# Reading a minibinder interface on a Pseudohongiella nucleotidase

An arginine on a loop is the landmark of this site on our target, a nucleotidase from Pseudohongiella. In the starting design, a 67-residue helical minibinder, it meets a tyrosine, a serine and an aspartate at once. All structures and binding effects described here are computed, and none has been measured.

Target sequence: MIDWQEIDTVLFDMDGTLLDLHFDNFFWETLVPKTWGEQNGMNLDQAWQQLQQHYNSIHGTLNWYCIDYWTQQLQLNIQELKDSVADKISMRPNVIPLLTTLKQQGIQRVLVTNAHPGSLTLKMERTQLDQHLDFIISSHELGKAKENDGFWEALHGRSPYQPERTLLIDDNLSVLACAEQSGIRHLLAITQPDSQRPALAPGKYRQVENFSQLLTSTT

Starting binder: GKSRKESIEEMAEMLRELLEDDMDELMEAYGIPPDIFDNEDMTDDEKEEFLLELRSDYVDFKRRKQQ

That arginine is the target's Arg197. Most of the binder's contacts come from its third helix, which lies against both this loop and a set of target helices. Each mutant is built from the best design so far, called the reference, and compared with it. Mutations are always in the binder.

## 1. Met11 to Leu and Leu18 to Lys

Both residues lie in helix 1, and neither keeps a lasting contact with the target. With these mutations, the predicted affinity rises, and the mutant becomes the reference.

Leu11 still makes no regular contact, but Lys18 forms a salt bridge with the target's Asp45. This new charge pair is the likeliest explanation, although the two mutations are not tested apart.

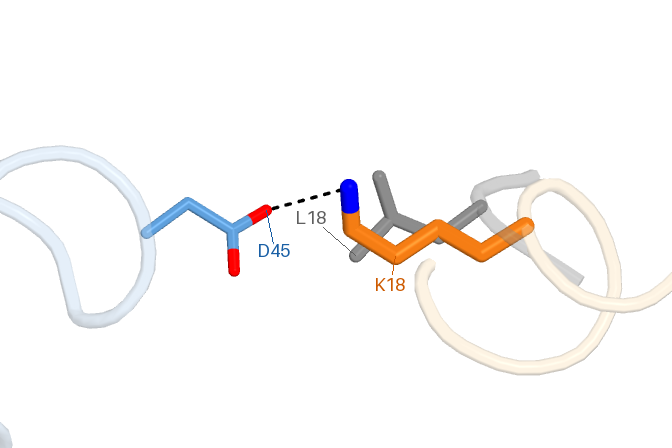
Leu18 to Lys beside the target's Asp45, with the old side chain in gray, the new one in orange and target residues in blue. In every panel, a dashed line is a polar contact in that particular model; the text counts only contacts that most of the models share.

## 2. Leu52 to Asp and Arg55 to Pro

In helix 3, Leu52 rests against the target's Phe26, Thr30 and Lys34, while Arg55 touches its Leu44 and pairs with its Asp45. The pair of mutations produces much weaker predicted binding, so the reference stays.

The mutant cannot be placed reliably on the target. Aspartate puts charge where a hydrophobic side chain sat, and proline tends to disrupt a helix. Either could be responsible.

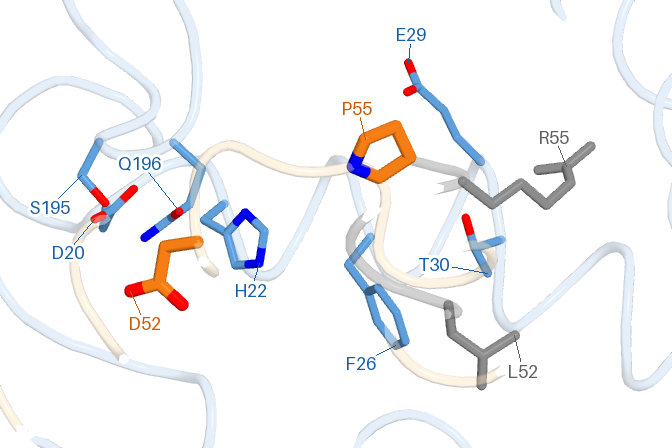
Leu52 to Asp and Arg55 to Pro, overlaid on the reference pose near target residues including His22, Phe26, Glu29 and Thr30.

## 3. Arg64 to His

Near the end of helix 3, Arg64 hydrogen-bonds to the backbone of the target's Pro198 and Ala199 and leans on Pro198. The His64 mutant is predicted to bind less tightly than the reference and is set aside.

Its position on the target is uncertain. Histidine is shorter and usually uncharged, so it probably cannot reproduce arginine's bonds to the loop.

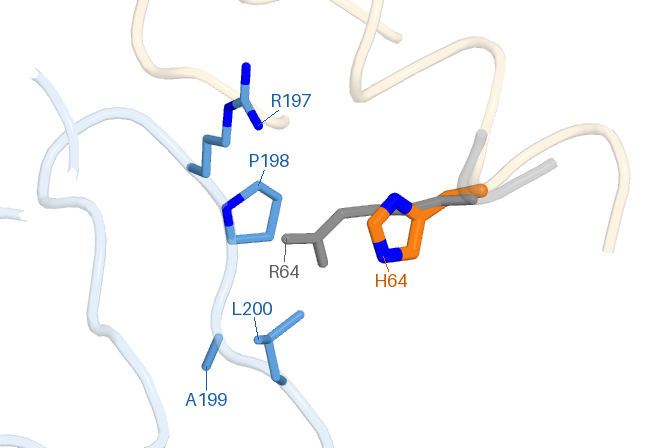
Arg64 to His beside the target's Arg197, Pro198, Ala199 and Leu200.

## 4. Leu54 to Ala

Leu54 belongs to helix 3 but has no persistent partner on the target. The mutant's modelled grip is tighter than before, and it becomes the reference.

Ala54 has no such partner either, so contacts do not explain the gain. Alanine favors helices, and an effect on the binder's own fold is possible.

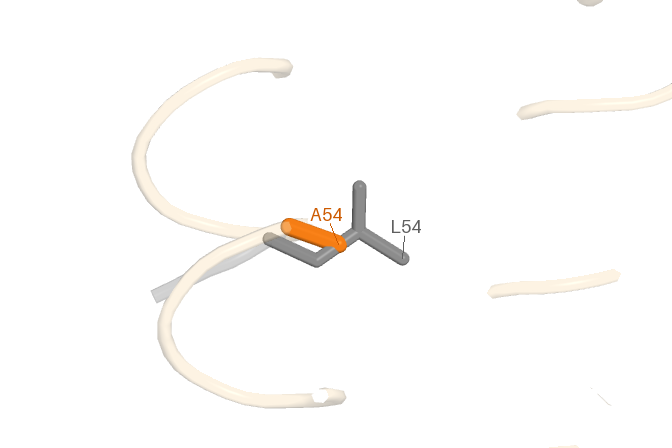
Leu54 to Ala, with no target residue near enough to draw.

## 5. Glu49 to Pro

Glu49, in helix 3, forms a salt bridge with the target's Lys88. In the model, proline appears to leave the binder worse at binding, and Glu49 is retained.

Pro49 holds no stable contact with the target. The cost could come from the lost charge pair, from strain in the helix, or from both.

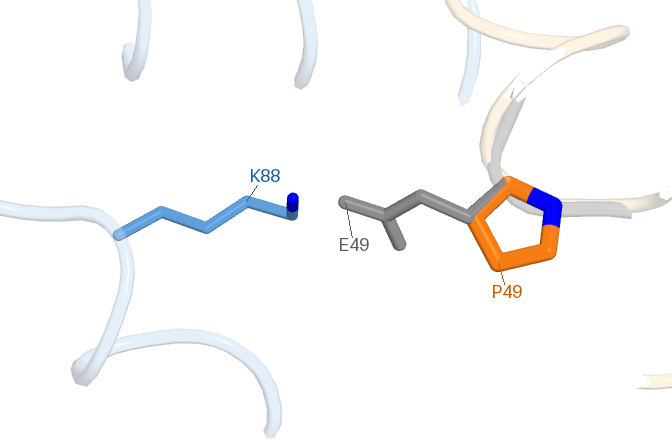
Glu49 to Pro beside the target's Lys88.

## 6. Lys18 to Arg and Arg64 to Lys

Lys18 pairs with the target's Asp45, and Arg64 holds the backbone of the target's loop. Prediction places this mutant far below the reference, which stands.

No dependable binding arrangement emerges, even though both positive charges are preserved. Lysine lacks arginine's flat, branched group of hydrogen-bond donors, which may matter at position 64, as the histidine result also suggests. Arg18 could share the blame.

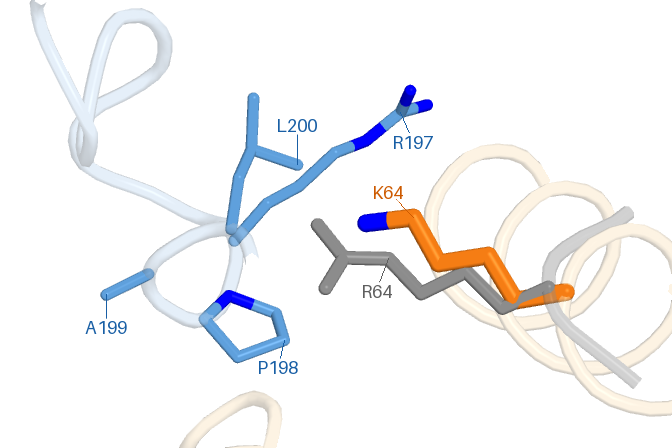
Arg64 to Lys beside the target's Arg197, Pro198, Ala199 and Leu200.

## 7. Arg55 to Trp

Arg55, midway along helix 3, lies against the target's Leu44 and forms a salt bridge with its Asp45. With tryptophan here, the predicted affinity rises sharply, and the mutant becomes the reference.

Trp55 packs against the target's Thr30, Leu44, Asp45 and Trp48, and hydrogen-bonds to the backbone of its Glu29. The binder's Lys18 now also presses against Asp45. The broad indole ring seems to fill this partly hydrophobic patch while supplying a hydrogen-bond donor. Losing arginine's salt bridge may be affordable because Lys18 still pairs with Asp45.

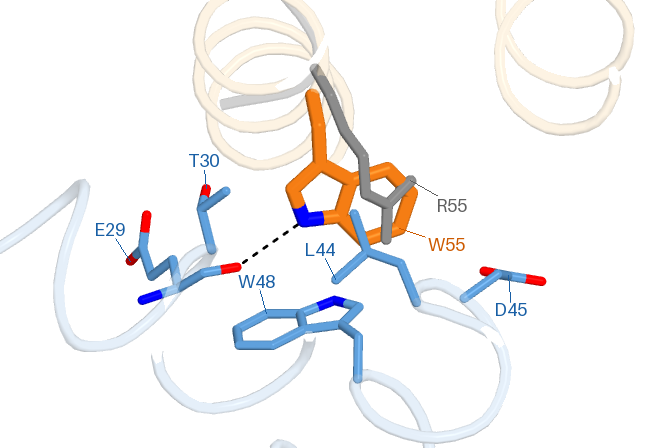
Arg55 to Trp among the target's Glu29, Thr30, Leu44, Asp45 and Trp48.

## 8. Gln66 to Ala

Gln66, at the tip of helix 3, does not regularly touch the target. Alanine produces essentially unaltered predicted binding and is not carried forward.

Ala66 is likewise unengaged, so this side chain probably matters little to the interface.

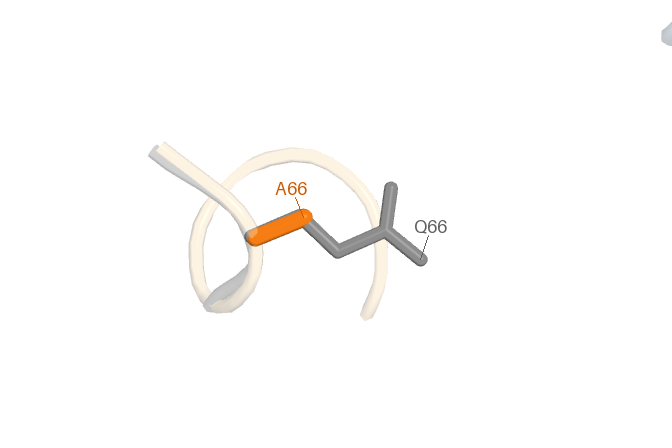
Gln66 to Ala, with no target residue near enough to draw.

## 9. Lys18 to Glu

Lys18, in helix 1, both touches the target's Asp45 and forms a salt bridge with it. The Glu18 mutant is predicted to bind far less tightly than the reference, so lysine stays.

Glu18 puts a negative charge close to Asp45, presumably turning attraction into repulsion. This single mutation supports the idea that Lys18 helped in the first mutant.

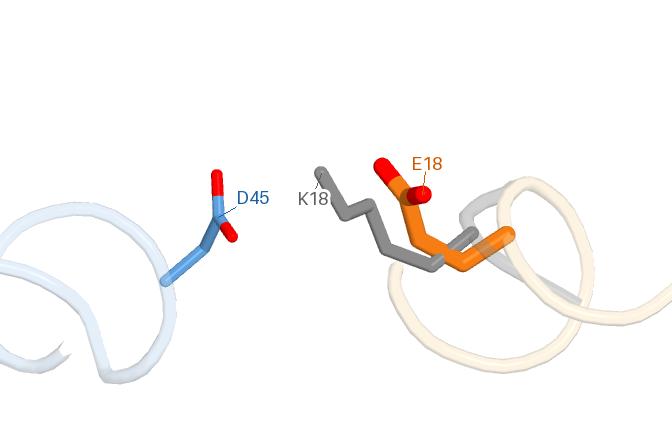
Lys18 to Glu beside the target's Asp45.

## 10. Glu53 to Tyr and Arg64 to Leu

In helix 3, Glu53 hydrogen-bonds to the target's His22, touches its Phe26 and pairs with its Lys88. Arg64 holds the target's loop at Pro198 and Ala199. The mutant's computed grip is looser than before, and neither mutation is kept.

Tyr53 lies against His22 and Phe26 and hydrogen-bonds to Lys88, but the salt bridge and the hydrogen bond to His22 are gone. Leu64 loses hold of the loop, and the binder's Arg63 no longer pairs with the target's Glu29. These polar losses plausibly outweigh the new packing, though we cannot divide the cost between the mutations.

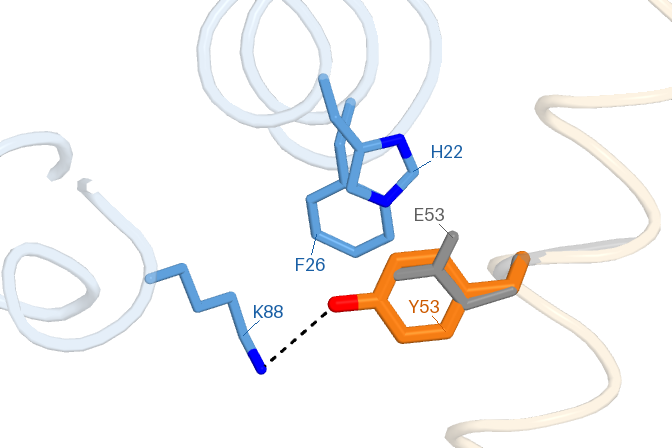
Glu53 to Tyr beside the target's His22, Phe26 and Lys88.

## 11. Glu48 to Lys

The binder's Glu48, in helix 3, forms a salt bridge with the target's Lys34. In the model, lysine appears to leave the binder much worse at binding, and the reference is unchanged.

The mutant has no well-defined placement. Reversing the charge would set two lysines side by side, so repulsion is a likely cause.

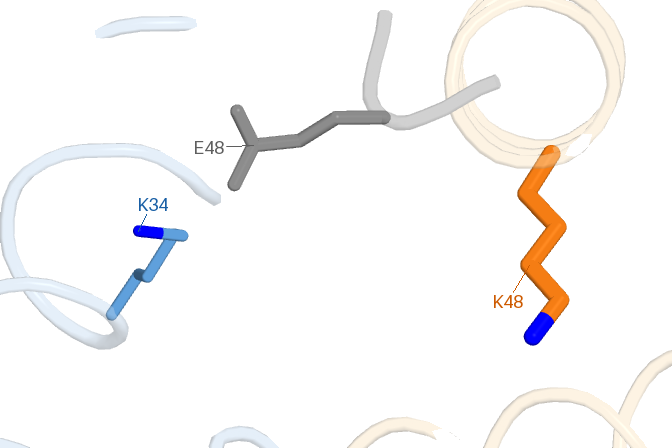
Glu48 to Lys, overlaid on the reference pose beside the target's Lys34.

## 12. Trp55 to Met

Trp55 contacts the target's Thr30, Leu44, Asp45 and Trp48 and bonds to the backbone of its Glu29. Prediction puts the Met55 mutant far below the reference, so tryptophan remains.

How this mutant would sit on the target is unclear. Methionine offers neither tryptophan's ring and hydrogen-bond donor nor the original arginine's charge. Hydrophobicity alone appears insufficient here.

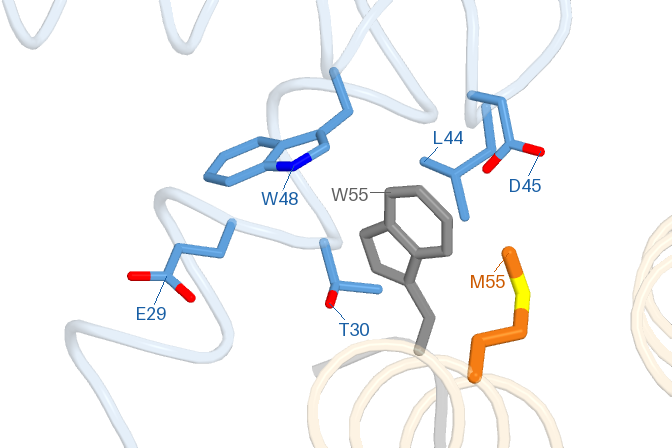
Trp55 to Met among the target's Glu29, Thr30, Leu44, Asp45 and Trp48.

## 13. Met27 to Gln and Ala29 to Gln

In helix 2, Met27 makes no sustained target contact, and Ala29 only grazes the target's Pro198. With two glutamines, the predicted affinity stays about where it was, and the reference is kept.

Gln27 finds no partner, and Gln29 merely brushes Pro198 as alanine did. Both positions seem peripheral.

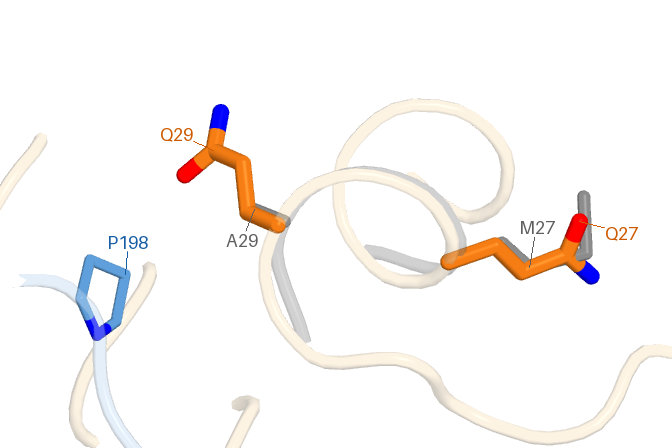
Met27 to Gln and Ala29 to Gln, shown with the target's Pro198.

## 14. Lys18 to Leu and Asp57 to Pro

Lys18 pairs with the target's Asp45, while Asp57, in helix 3, lightly touches the target's Gln196. These mutations produce much weaker predicted binding and are discarded.

No trustworthy pose is found. Leucine removes the salt bridge, but the starting design had Leu18 and still made an interface. Proline within the main binding helix is therefore a strong suspect, though its effect is not isolated.

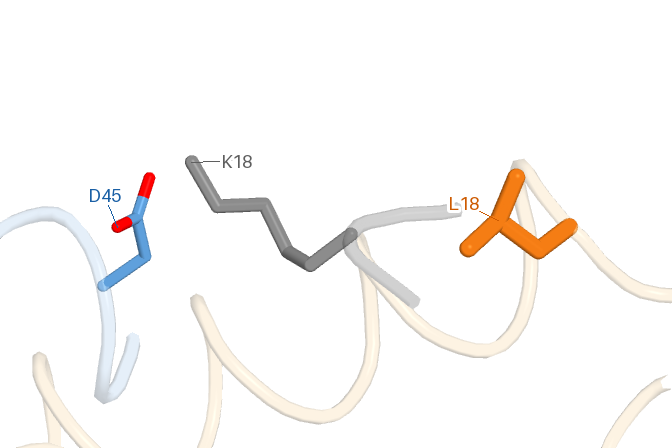
Lys18 to Leu, overlaid on the reference pose beside the target's Asp45.

## 15. Arg4 to Lys and Ile8 to Val

Both residues sit early in helix 1, without lasting target contacts. The mutant is predicted to bind about as tightly as the reference and is not adopted.

Lys4 and Val8 do not engage the target either, which fits a neutral result for conservative changes outside the interface.

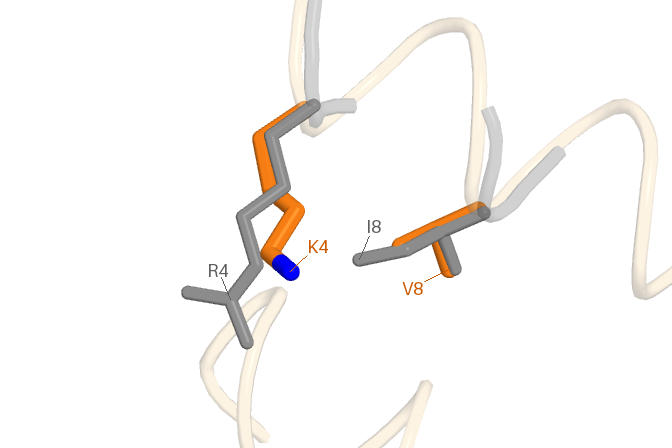
Arg4 to Lys and Ile8 to Val, with no target residue near enough to draw.

## What this target wants from a binder

The best design overall is mutant 7, carrying Met11 to Leu, Leu18 to Lys, Leu54 to Ala and Arg55 to Trp. Its interface is modelled with confidence, and it is predicted to bind far better than the starting design.

Final binder: GKSRKESIEELAEMLREKLEDDMDELMEAYGIPPDIFDNEDMTDDEKEEFLLEAWSDYVDFKRRKQQ

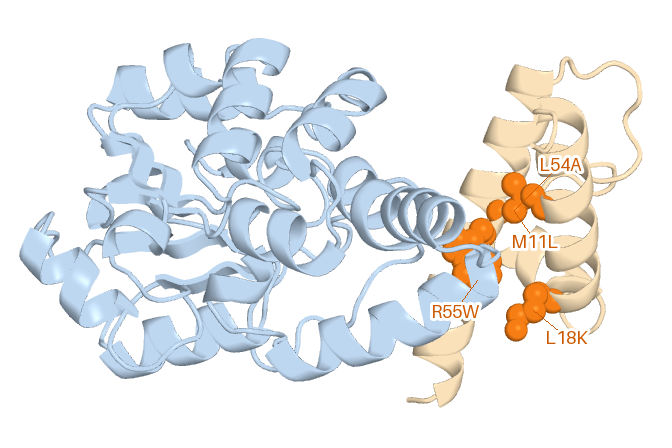
The final complex, with the target in pale blue, the binder in pale orange and side chains that differ from the start as orange spheres.

The predictions favor an intact third helix with a hydrophobic center. Tryptophan suits position 55, facing the target's Leu44 and Trp48. The binder's Leu52, Val59 and Met14 add packing nearby, although none is varied alone.

Around that center, they favor complementary charges: lysine at 18 for the target's Asp45, glutamate at 48 for its Lys34, and glutamates at 49 and 53 for its Lys88. The binder's Arg63 also pairs with the target's Glu29.

At the loop, they favor arginine at 64 to bond with the backbone of the target's Pro198 and Ala199. The binder's Tyr30, Ser56 and Asp60 surround the target's Arg197, but their importance is untested.

The computed results argue against reversing the charge at 18 or 48, putting methionine at 55, replacing Arg64, or introducing proline into helix 3. Binder positions 4, 8, 27, 29 and 66 appear to tolerate the substitutions tried.